# An antibody Fv against secondary thiamine-phosphate synthase enzyme

The starting design is an antibody Fv that sits on the loops, strands and helices of its target, secondary thiamine-phosphate synthase enzyme, mainly through its heavy chain.

Starting design: VH: QVQLVQSGAEVKKPGASVKVSCKASGYNFALRIIHWVRQAPGQGLEWMGYILSIKGEIKYNEKFRGKATMTSDTSASTAYMELSSLRSDDTAVYYCARVINSIRGFYYWGQGTTVTVSS VL: DIVMTQSPSTLSASVGDRVTITCKASQDIDDNLAWYQQKPGKAPKLLISDAKTLESGVPSRFSGSGSGTEFTLTISSLQPDDFATYFCQQFNALPLTFGQGTKLEIK

Target: MVFEESFTFLTSEYNQYILVTDKIEQAVRESGIKNGMVTAISKHTTAGITTNEALECLESDIDAFLARLVPEDHPYSHARMLSDYGSTAGNPTGHLKALLTGNHAHFVVRDGMVERGGAQEVYLCEFDGPSERTLIVQVMGD

Co-folded model of the target and the binder:
């Protein structure tokens, strides 16, 4: 049995971290599947999906950490190949940050519930916003 | 500490223009969006658009296209909104605002700039 | 454009009352809704994001509910500081749009 649901978000910042755990749990409940797996997937090359603890201070640290690894002030090849496009050229930092976070999260579905740790939350990460982003949640099982 | 400090009140005649400033502090100005919102006297709030300096991206509410021009000076950490060909119905308080990272809602607001257009 | 309609436009109430303000969207906006409080001469203050999430520093007597097209802001026991105008706002699609406001007045 396979159940699928899509959720659309209009992001409101250049980089933004949106909690989507509730959407994943909603899809599992709506599926009626008791035992199996759930996956949350981004279809975007400049958006990511990752798990972490949902604390404002940690979100700030994550944002700063990614900005240090992928600084905006760097002559990326992607931006230079779009020469003369000006400030609208390329978005290499968004692509590289999305590479680092990945595009998916997976959980066991057990007794109709998402099997996760108490501090384990799921983020949809915007790395080139504002944009309309789609989260696909697919539930598979008995 | 994030702050948005706007320029002072303006009184203008019909046909003139006005440029409202919003000086940001406490964060990296180029990496965050500044939204503009207006409120006519005794009226509700209207979203006018946004500017994102790092991308050179500007979005206008179509209602204000041609009326409003948004720019920024990243070295001064300042966003600007210019209103052209002022009419009496442009009389309003103009706010700059921004969201906080994980929250879709305007958490930070400037104090507002009152623009009065009268003959 | 997504039209946000608030009711009532004006609400008279006494300290200690339970108050409910509603906001209706012209289309499904899921939970992409914020609530603001605005006092005369001041910028709006964010109270609630994502329909139900109470912002830091906002008193627990404020709560939000709803999803889809109908949302409510509730003040469980009205205090003198709560007399203000309240706005809902959708973050579902551009252009971002606000409700017309609900003025909460002392009776």
């Amino acid at each position: 049995m396979v159940f699928e649901e899509s959720f659309t978000f209009l992001t409101s910042e250049y980089n933004q971290y949106i909690l989507v755990t509730d959407k994943i749990e909603q899809a599992v409940r709506e599926s009626g599947i008791k035992n199996g797996m759930v996956t949350a997937i981004s279809k975007h090359t400049t958006a990511g999906i990752t798990t972490n603890e949902a604390l404002e201070c940690l979100e700030s640290d994550i944002d700063a950490f990614l900005a240090r690894l992928v600084p905006e002030d760097h002559p990326y090849s992607h931006a230079r190949m779009l020469s003369d496009y000006g400030s609208t050229a390329g978005n290499p930092t968004g692509h590289l940050k999305a590479l680092l976070t990945g595009n998916h999260a997976h959980f066991v579905v057990r007794d109709g519930m998402v099997e996760r740790g108490g501090a384990q939350e799921v983020y949809l990460c915007e790395f080139d916003g504002p944009s309309e982003r789609t989260l696909i949640v697919q539930v598979m099982g008995d | 500490q994030v702050q948005l400090v706007q320029s002072g009140a303006e009184v203008k005649k019909p046909g003139a223009s006005v440029k409202v400033s919003c000086k940001a502090s406490g964060y990296n100005f180029a990496l965050r969006i500044i939204h503009w919102v207006r409120q006519a006297p005794g009226q509700g709030l209207e979203w006018m658009g946004y500017i994102l300096s790092i991308k050179g991206e500007i979005k206008y509410n179509e209602k204000f296209r041609g009326k409003a021009t948004m720019t920024s000076d990243t070295s001064a950490s300042t966003a600007y909104m210019e209103l052209s060909s002022l009419r009496s119905d442009d009389t309003a308080v103009y706010y700059c605002a921004r969201v906080i990272n994980s929250i879709r809602g305007f958490y930070y607001w400037g104090q507002g700039t009152t623009v009065t257009v009268s003959s | 454009d997504i039209v946000m309609t608030q009711s009532p436009s004006t609400l008279s109430a006494s300290v200690g009352d339970r108050v409910t303000i509603t906001c209706k969207a012209s289309q499904d906006i899921d939970d992409n809704l914020a609530w603001y409080q605005q006092k005369p001469g001041k910028a709006p203050k964010l109270l609630i994001s994502d329909a139900k999430t109470l912002e830091s520093g906002v008193p627990s007597r404020f709560s939000g509910s709803g999803s889809g097209t109908e949302f409510t802001l509730t003040i469980s026991s009205l205090q003198p500081d709560d007399f203000a105008t309240y706005f809902c706002q959708q973050f579902n699609a551009l252009p971002l749009t606000f409700g017309q406001g609900t003025k909460l007045e002392i009776k």

Binder residues carry H: (heavy) or L: (light), and target residues have no prefix. Numbering is sequential along each chain. The structures and binding outcomes here are all computed predictions, with no measurements behind them.

H:L31, H:L52, H:I54 and H:K55 gather around Y14 in a target loop, while H:R32, H:I33 and H:V99 meet its neighbour E13. H:I33 and H:Y50 rest against P130, and H:S102 hydrogen-bonds to E59. Salt bridges join H:R32 to D63 and H:K55 to D128. In the light chain, L:D30 and L:D31 pair with K23, L:F91 meets S12, and L:L94 lies against L10.

## 1. H:L31→I and H:Y50→Q

Q: Is the mutant with H:L31→I and H:Y50→Q likely to gain or lose affinity?

A: Likely to lose affinity, so the start remains the working design. Isoleucine in CDR-H1 keeps leucine's contact with Y14 but misses E72. In CDR-H2, glutamine only grazes P130, where tyrosine sits snugly. Aromatic rings pair well with proline, which may explain the loss, though the two replacements cannot be separated here.

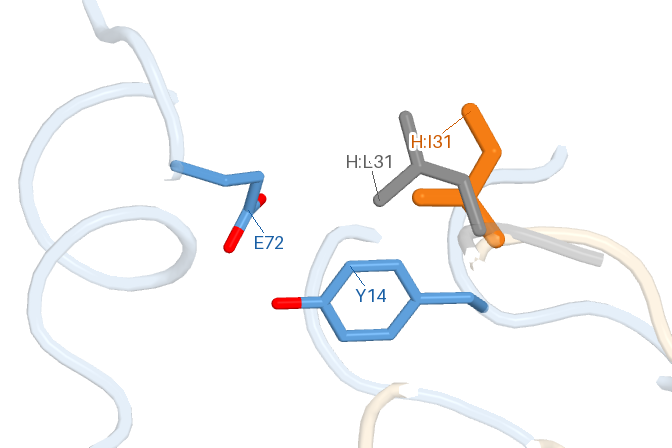
H:L31→I beside Y14 and E72, with the old side chain gray, the new one orange and target residues blue. These views use one predicted model apiece and draw its polar contacts as dashes; the description keeps to bonds found in a majority of the models.

## 2. H:L52→E and L:D31→E

Q: Is H:L52→E with L:D31→E deleterious to binding?

A: Yes, severely so in the prediction, and both are dropped. Beforehand, H:L52 lies against Y14 and L:D31 pairs with K23. The mutant cannot be placed reliably on the target, so its contacts are unknown. Burying a charge in the nonpolar cluster around Y14 is a plausible cost, but the longer light-chain acid may also contribute.

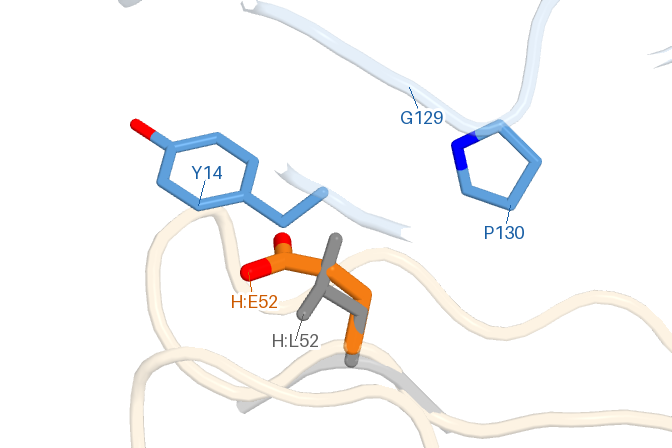
H:L52→E with Y14, G129 and P130.

## 3. L:L96→I

Q: In your view, is L:L96→I a gain or a loss for binding?

A: Seemingly neither; the prediction is a wash, and leucine stays. This CDR-L3 residue only brushes L10, and isoleucine makes no consistent contact, so there is probably little at stake.

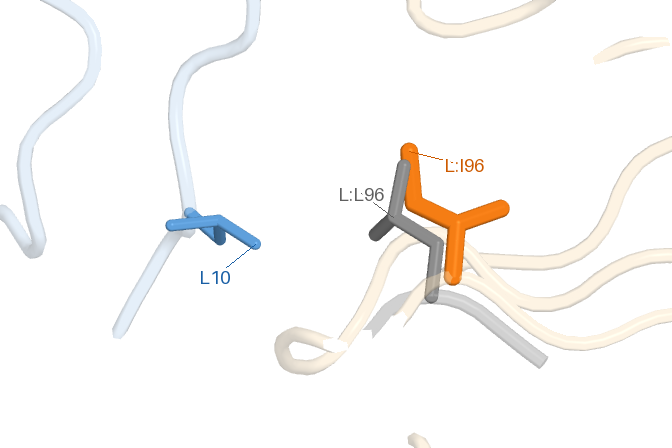
L:L96→I with the target's L10.

## 4. H:K55→R and H:S102→D

Q: Would H:K55→R with H:S102→D make binding worse or better?

A: Worse, as modelled, and neither is kept. Arginine preserves the Y14 contact and D128 salt bridge, but trades lysine's hydrogen bonds to the D128 and G129 backbone for a bond to the G90 backbone and contact with N91. Aspartate puts a negative charge beside E59, where serine offers a hydrogen bond. Either the rearrangement or the repulsion could be responsible.

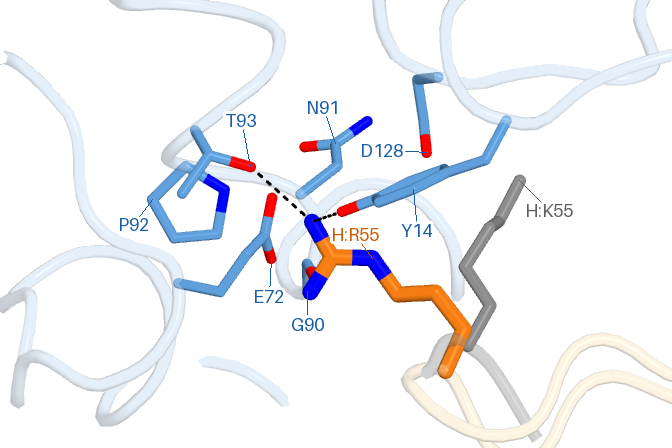
H:K55→R among Y14, G90, N91 and D128.

## 5. H:E57→M

Q: What's the verdict on H:E57→M?

A: Neutral, with predicted binding about unchanged, so glutamate stays. It skims P130, and methionine merely skims G129 and P130, while H:K55 loses its hydrogen bond to the D128 backbone. The position seems too peripheral for a nonpolar side chain to bury much surface.

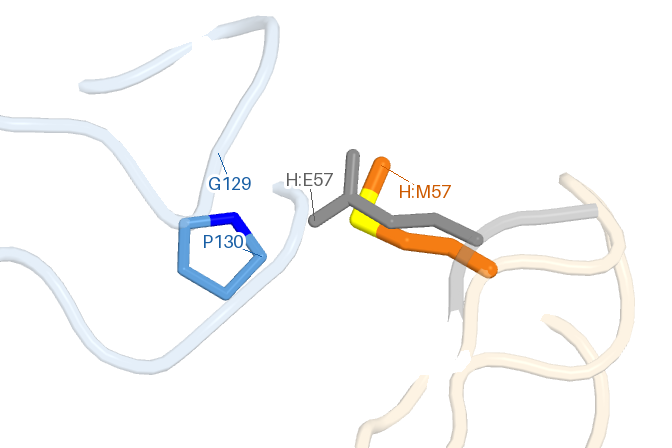
H:E57→M near G129 and P130.

## 6. H:I33→V

Q: Should we expect H:I33→V to gain or lose affinity?

A: A gain is predicted, and H:V33 enters the working design. Both residues hydrogen-bond to E13 through their backbone and fit against E13 and P130, so the contacts do not explain the gain. Perhaps valine, with the same branching and one carbon fewer, fits a tight space more easily.

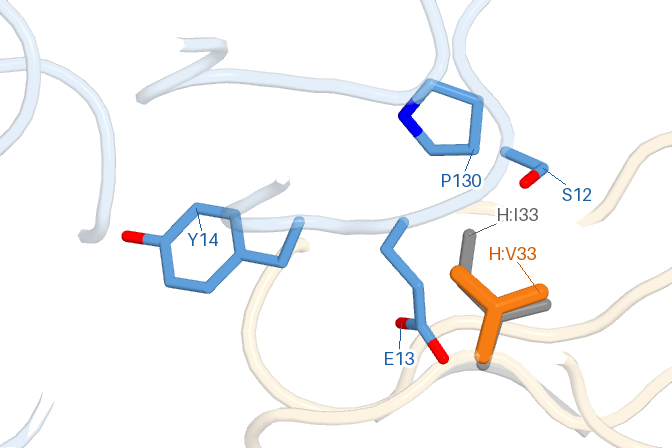
H:I33→V beside S12, E13, Y14 and P130.

## 7. H:I100→G and H:N101→L

Q: Does H:I100→G with H:N101→L harm binding?

A: No, the pair is predicted to be advantageous, and both are carried forward. Going in, H:I100 only grazes E56, and H:N101 lightly touches Q16, E59 and S60. Afterwards, the glycine backbone hydrogen-bonds to Q16, while leucine forms a backbone-to-backbone hydrogen bond with Y17 and nestles against Y17, E59 and D63. H:R104 also gains contact with I18.

Glycine's flexibility may let CDR-H3 settle along the target strand while leucine covers the tyrosine, but neither replacement can be credited alone.

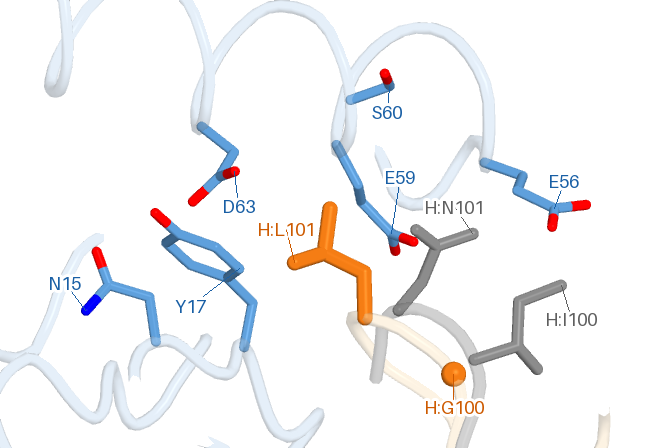
H:N101→L and H:I100→G with Y17, E56, E59 and D63.

## 8. H:S102→T and L:N32→F

Q: Would you call H:S102→T with L:N32→F a gain or a loss?

A: Apparently neither, by the computation, so the working design stands. Threonine exchanges serine's hydrogen bond to E59 for packing against Y17 and E59, while H:L101 loses touch with E59. Phenylalanine reaches F9 and K23, where asparagine only brushes T8. Added contact need not improve predicted binding.

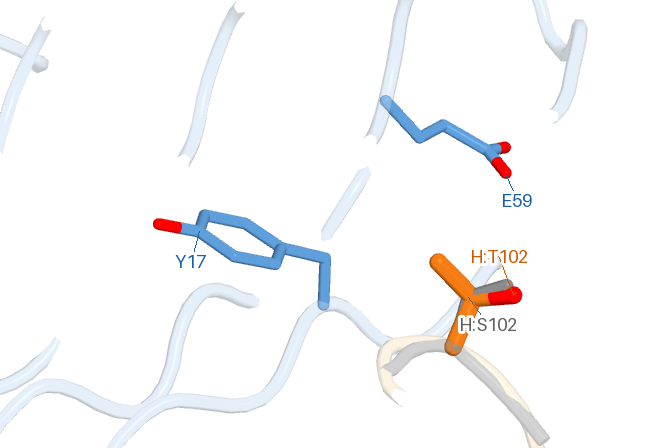
H:S102→T beside Y17 and E59.

## 9. H:L31→G and H:H35→S

Q: Suppose we make H:L31→G and H:H35→S: is binding worse or better?

A: Neither, as modelled, and the pair is set aside. Glycine gives up leucine's packing with Y14 and E72 and just skims E13 and Y14. Serine loses histidine's faint touch on S12, and the H:G100 bond to Q16 disappears. The contacts do not explain this tolerance, but it suggests that the H:L31 side chain is dispensable.

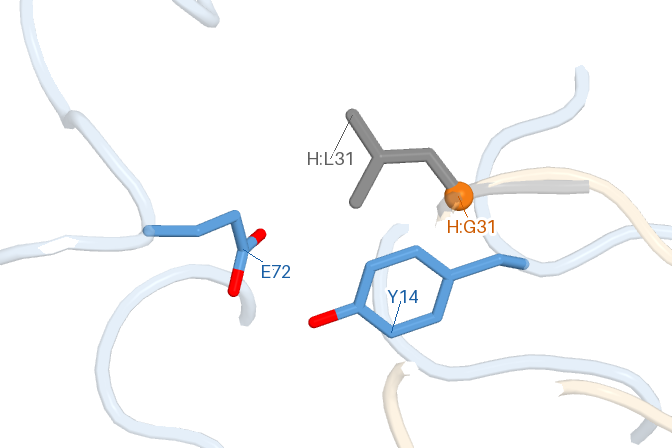
H:L31→G with Y14 and E72.

## 10. H:S102→T

Q: What's the verdict on H:S102→T alone?

A: Neutral. Computed binding holds, and serine stays. Threonine again swaps the E59 hydrogen bond for contact with Y17 and E59, and H:L101 again loses E59. Elsewhere, H:H35 gains a hydrogen bond to the S12 backbone. These exchanges may roughly cancel, leaving either small hydroxyl residue acceptable.

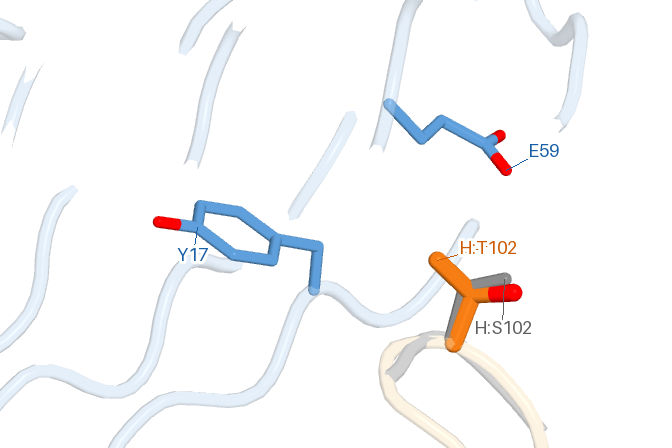
H:S102→T with Y17 and E59.

## 11. H:V33→H and H:S102→N

Q: Is affinity likely to rise or fall with H:V33→H and H:S102→N?

A: Likely to fall sharply, so neither is adopted. Histidine keeps valine's contacts, adds a hydrogen bond to E13 and reaches Y14. Asparagine still hydrogen-bonds to E59 and also lies against it.

Elsewhere, the H:I103 backbone bonds to Q16, but H:G100 loses its bond there, H:K55 loses its bond to the D128 backbone, and a salt bridge between H:R98 and E13 breaks. Bulky histidine may be displacing its neighbours, although asparagine could share the blame.

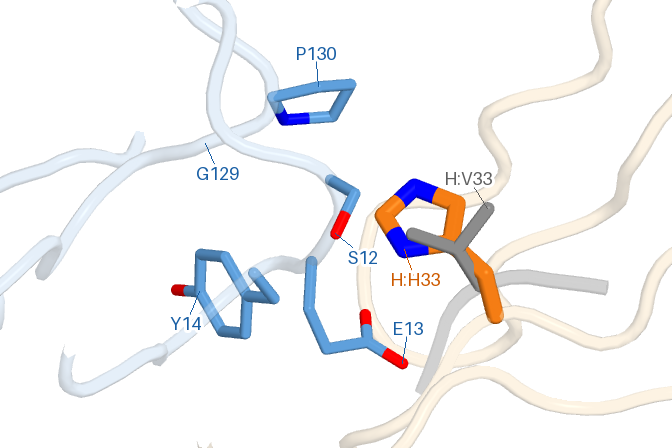
H:V33→H among S12, E13, Y14, G129 and P130.

## 12. H:I54→F and H:K55→W

Q: Is H:I54→F with H:K55→W deleterious?

A: Yes, the predicted loss is large, and the working design is unchanged. Phenylalanine meets E72 instead of Y14. Tryptophan hydrogen-bonds to Y14 and lies against Y14, R80 and N91, but forfeits lysine's salt bridge and hydrogen bond with D128.

New contacts from H:H35 to S12, H:S102 to Y17 and H:I103 to Q16 do not compensate. The lost charge pair, the bulk of two aromatics, or both may be the cause.

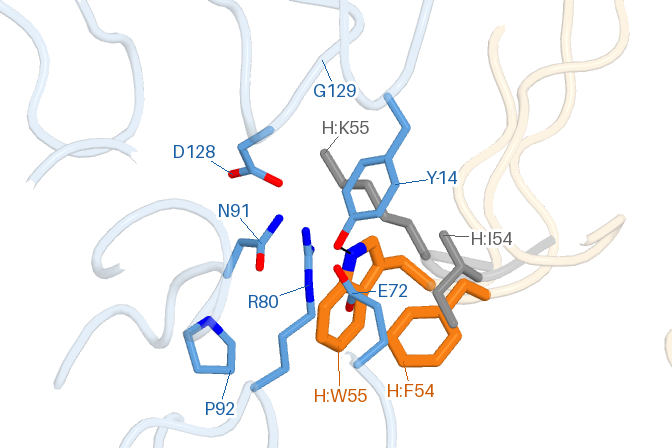
H:K55→W and H:I54→F with Y14, E72, R80, N91 and D128.

## 13. L:N92→V

Q: Do you take L:N92→V for a gain or a loss?

A: Seemingly a wash in predicted binding, so asparagine remains. Both side chains hardly reach L10, which probably leaves their difference in polarity with little to act on.

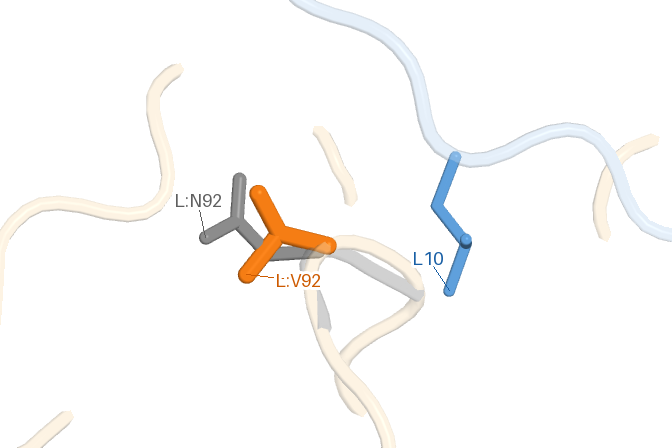
L:N92→V near the target's L10.

## 14. H:G105→A and L:F91→Y

Q: Hypothetically, would H:G105→A with L:F91→Y make binding worse or better?

A: Better, by prediction, and both join the working design. Neither glycine nor alanine makes a lasting target contact, and tyrosine gives up phenylalanine's packing against S12 for a light touch on L10. However, H:R104 gains a hydrogen bond to the L10 backbone. The benefit may be indirect, with one or both replacements adjusting how CDR-H3 sits.

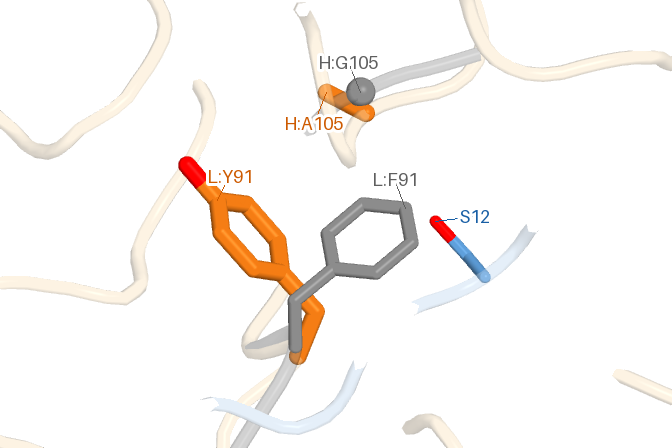
L:F91→Y and H:G105→A with S12.

## 15. H:L101→I and L:D30→S

Q: What's the verdict on H:L101→I with L:D30→S?

A: Neutral, with expected affinity about the same, and neither is kept. Isoleucine retains the backbone bond to Y17 and contact with Y17 and E59, but misses D63. Serine loses the salt bridge and only grazes K23, perhaps tolerably because L:D31 remains nearby.

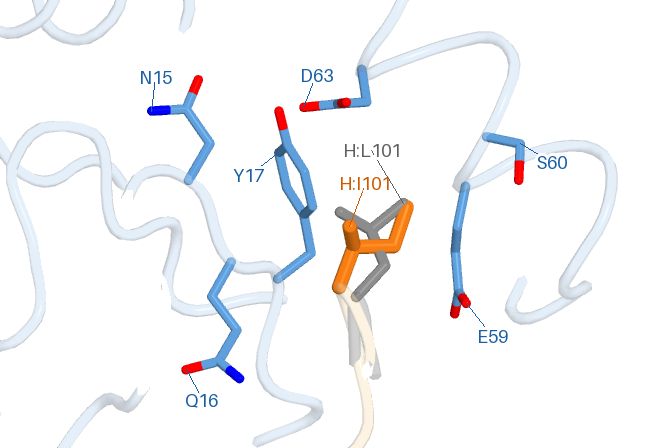
H:L101→I with Q16, Y17, E59 and D63.

## The final design and what the target wants

The best design of the series is mutant 14, which carries H:I33→V, H:I100→G, H:N101→L, H:G105→A and L:F91→Y. Its predicted binding is far better than the start's, and its interface is modelled with confidence.

Final design: VH: QVQLVQSGAEVKKPGASVKVSCKASGYNFALRVIHWVRQAPGQGLEWMGYILSIKGEIKYNEKFRGKATMTSDTSASTAYMELSSLRSDDTAVYYCARVGLSIRAFYYWGQGTTVTVSS VL: DIVMTQSPSTLSASVGDRVTITCKASQDIDDNLAWYQQKPGKAPKLLISDAKTLESGVPSRFSGSGSGTEFTLTISSLQPDDFATYFCQQYNALPLTFGQGTKLEIK

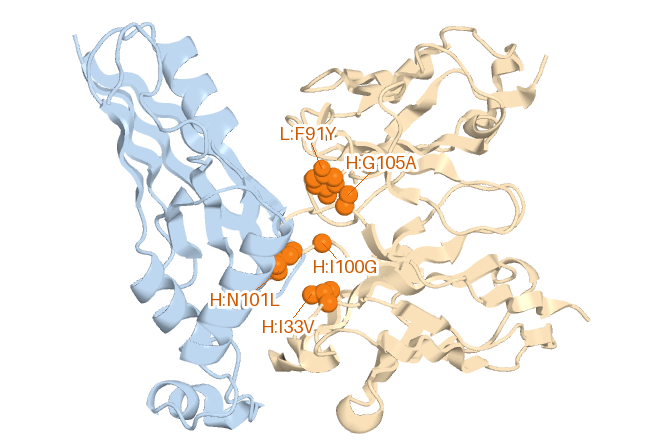
The whole final complex, with the target pale blue, the binder pale orange and side chains that differ from the start as orange spheres.

The predictions favor a close fit around E13, Y14 and P130. That means compact valine at H:33, an aromatic ring at H:50, and aliphatic side chains at H:52 and H:54. Complementary charges surround this core, with H:K55 facing D128, H:R32 facing D63, H:R98 facing E13 and a light-chain aspartate near K23.

Along Q16 and Y17, they favor backbone hydrogen bonds from CDR-H3, with glycine at H:100, leucine or isoleucine at H:101, and serine or threonine at H:102. H:A105 and L:Y91 are favored as a pair, with H:R104 reaching L10 and I18. The replacements at H:57, L:92 and L:96 matter little.

The features to avoid are inferred from paired replacements: acids facing Y14 or E59, loss of the ring beside P130, and bulkier residues at H:33, H:54 or H:55. In these models, new contacts seldom make up for disturbing the fit around E13 and Y14.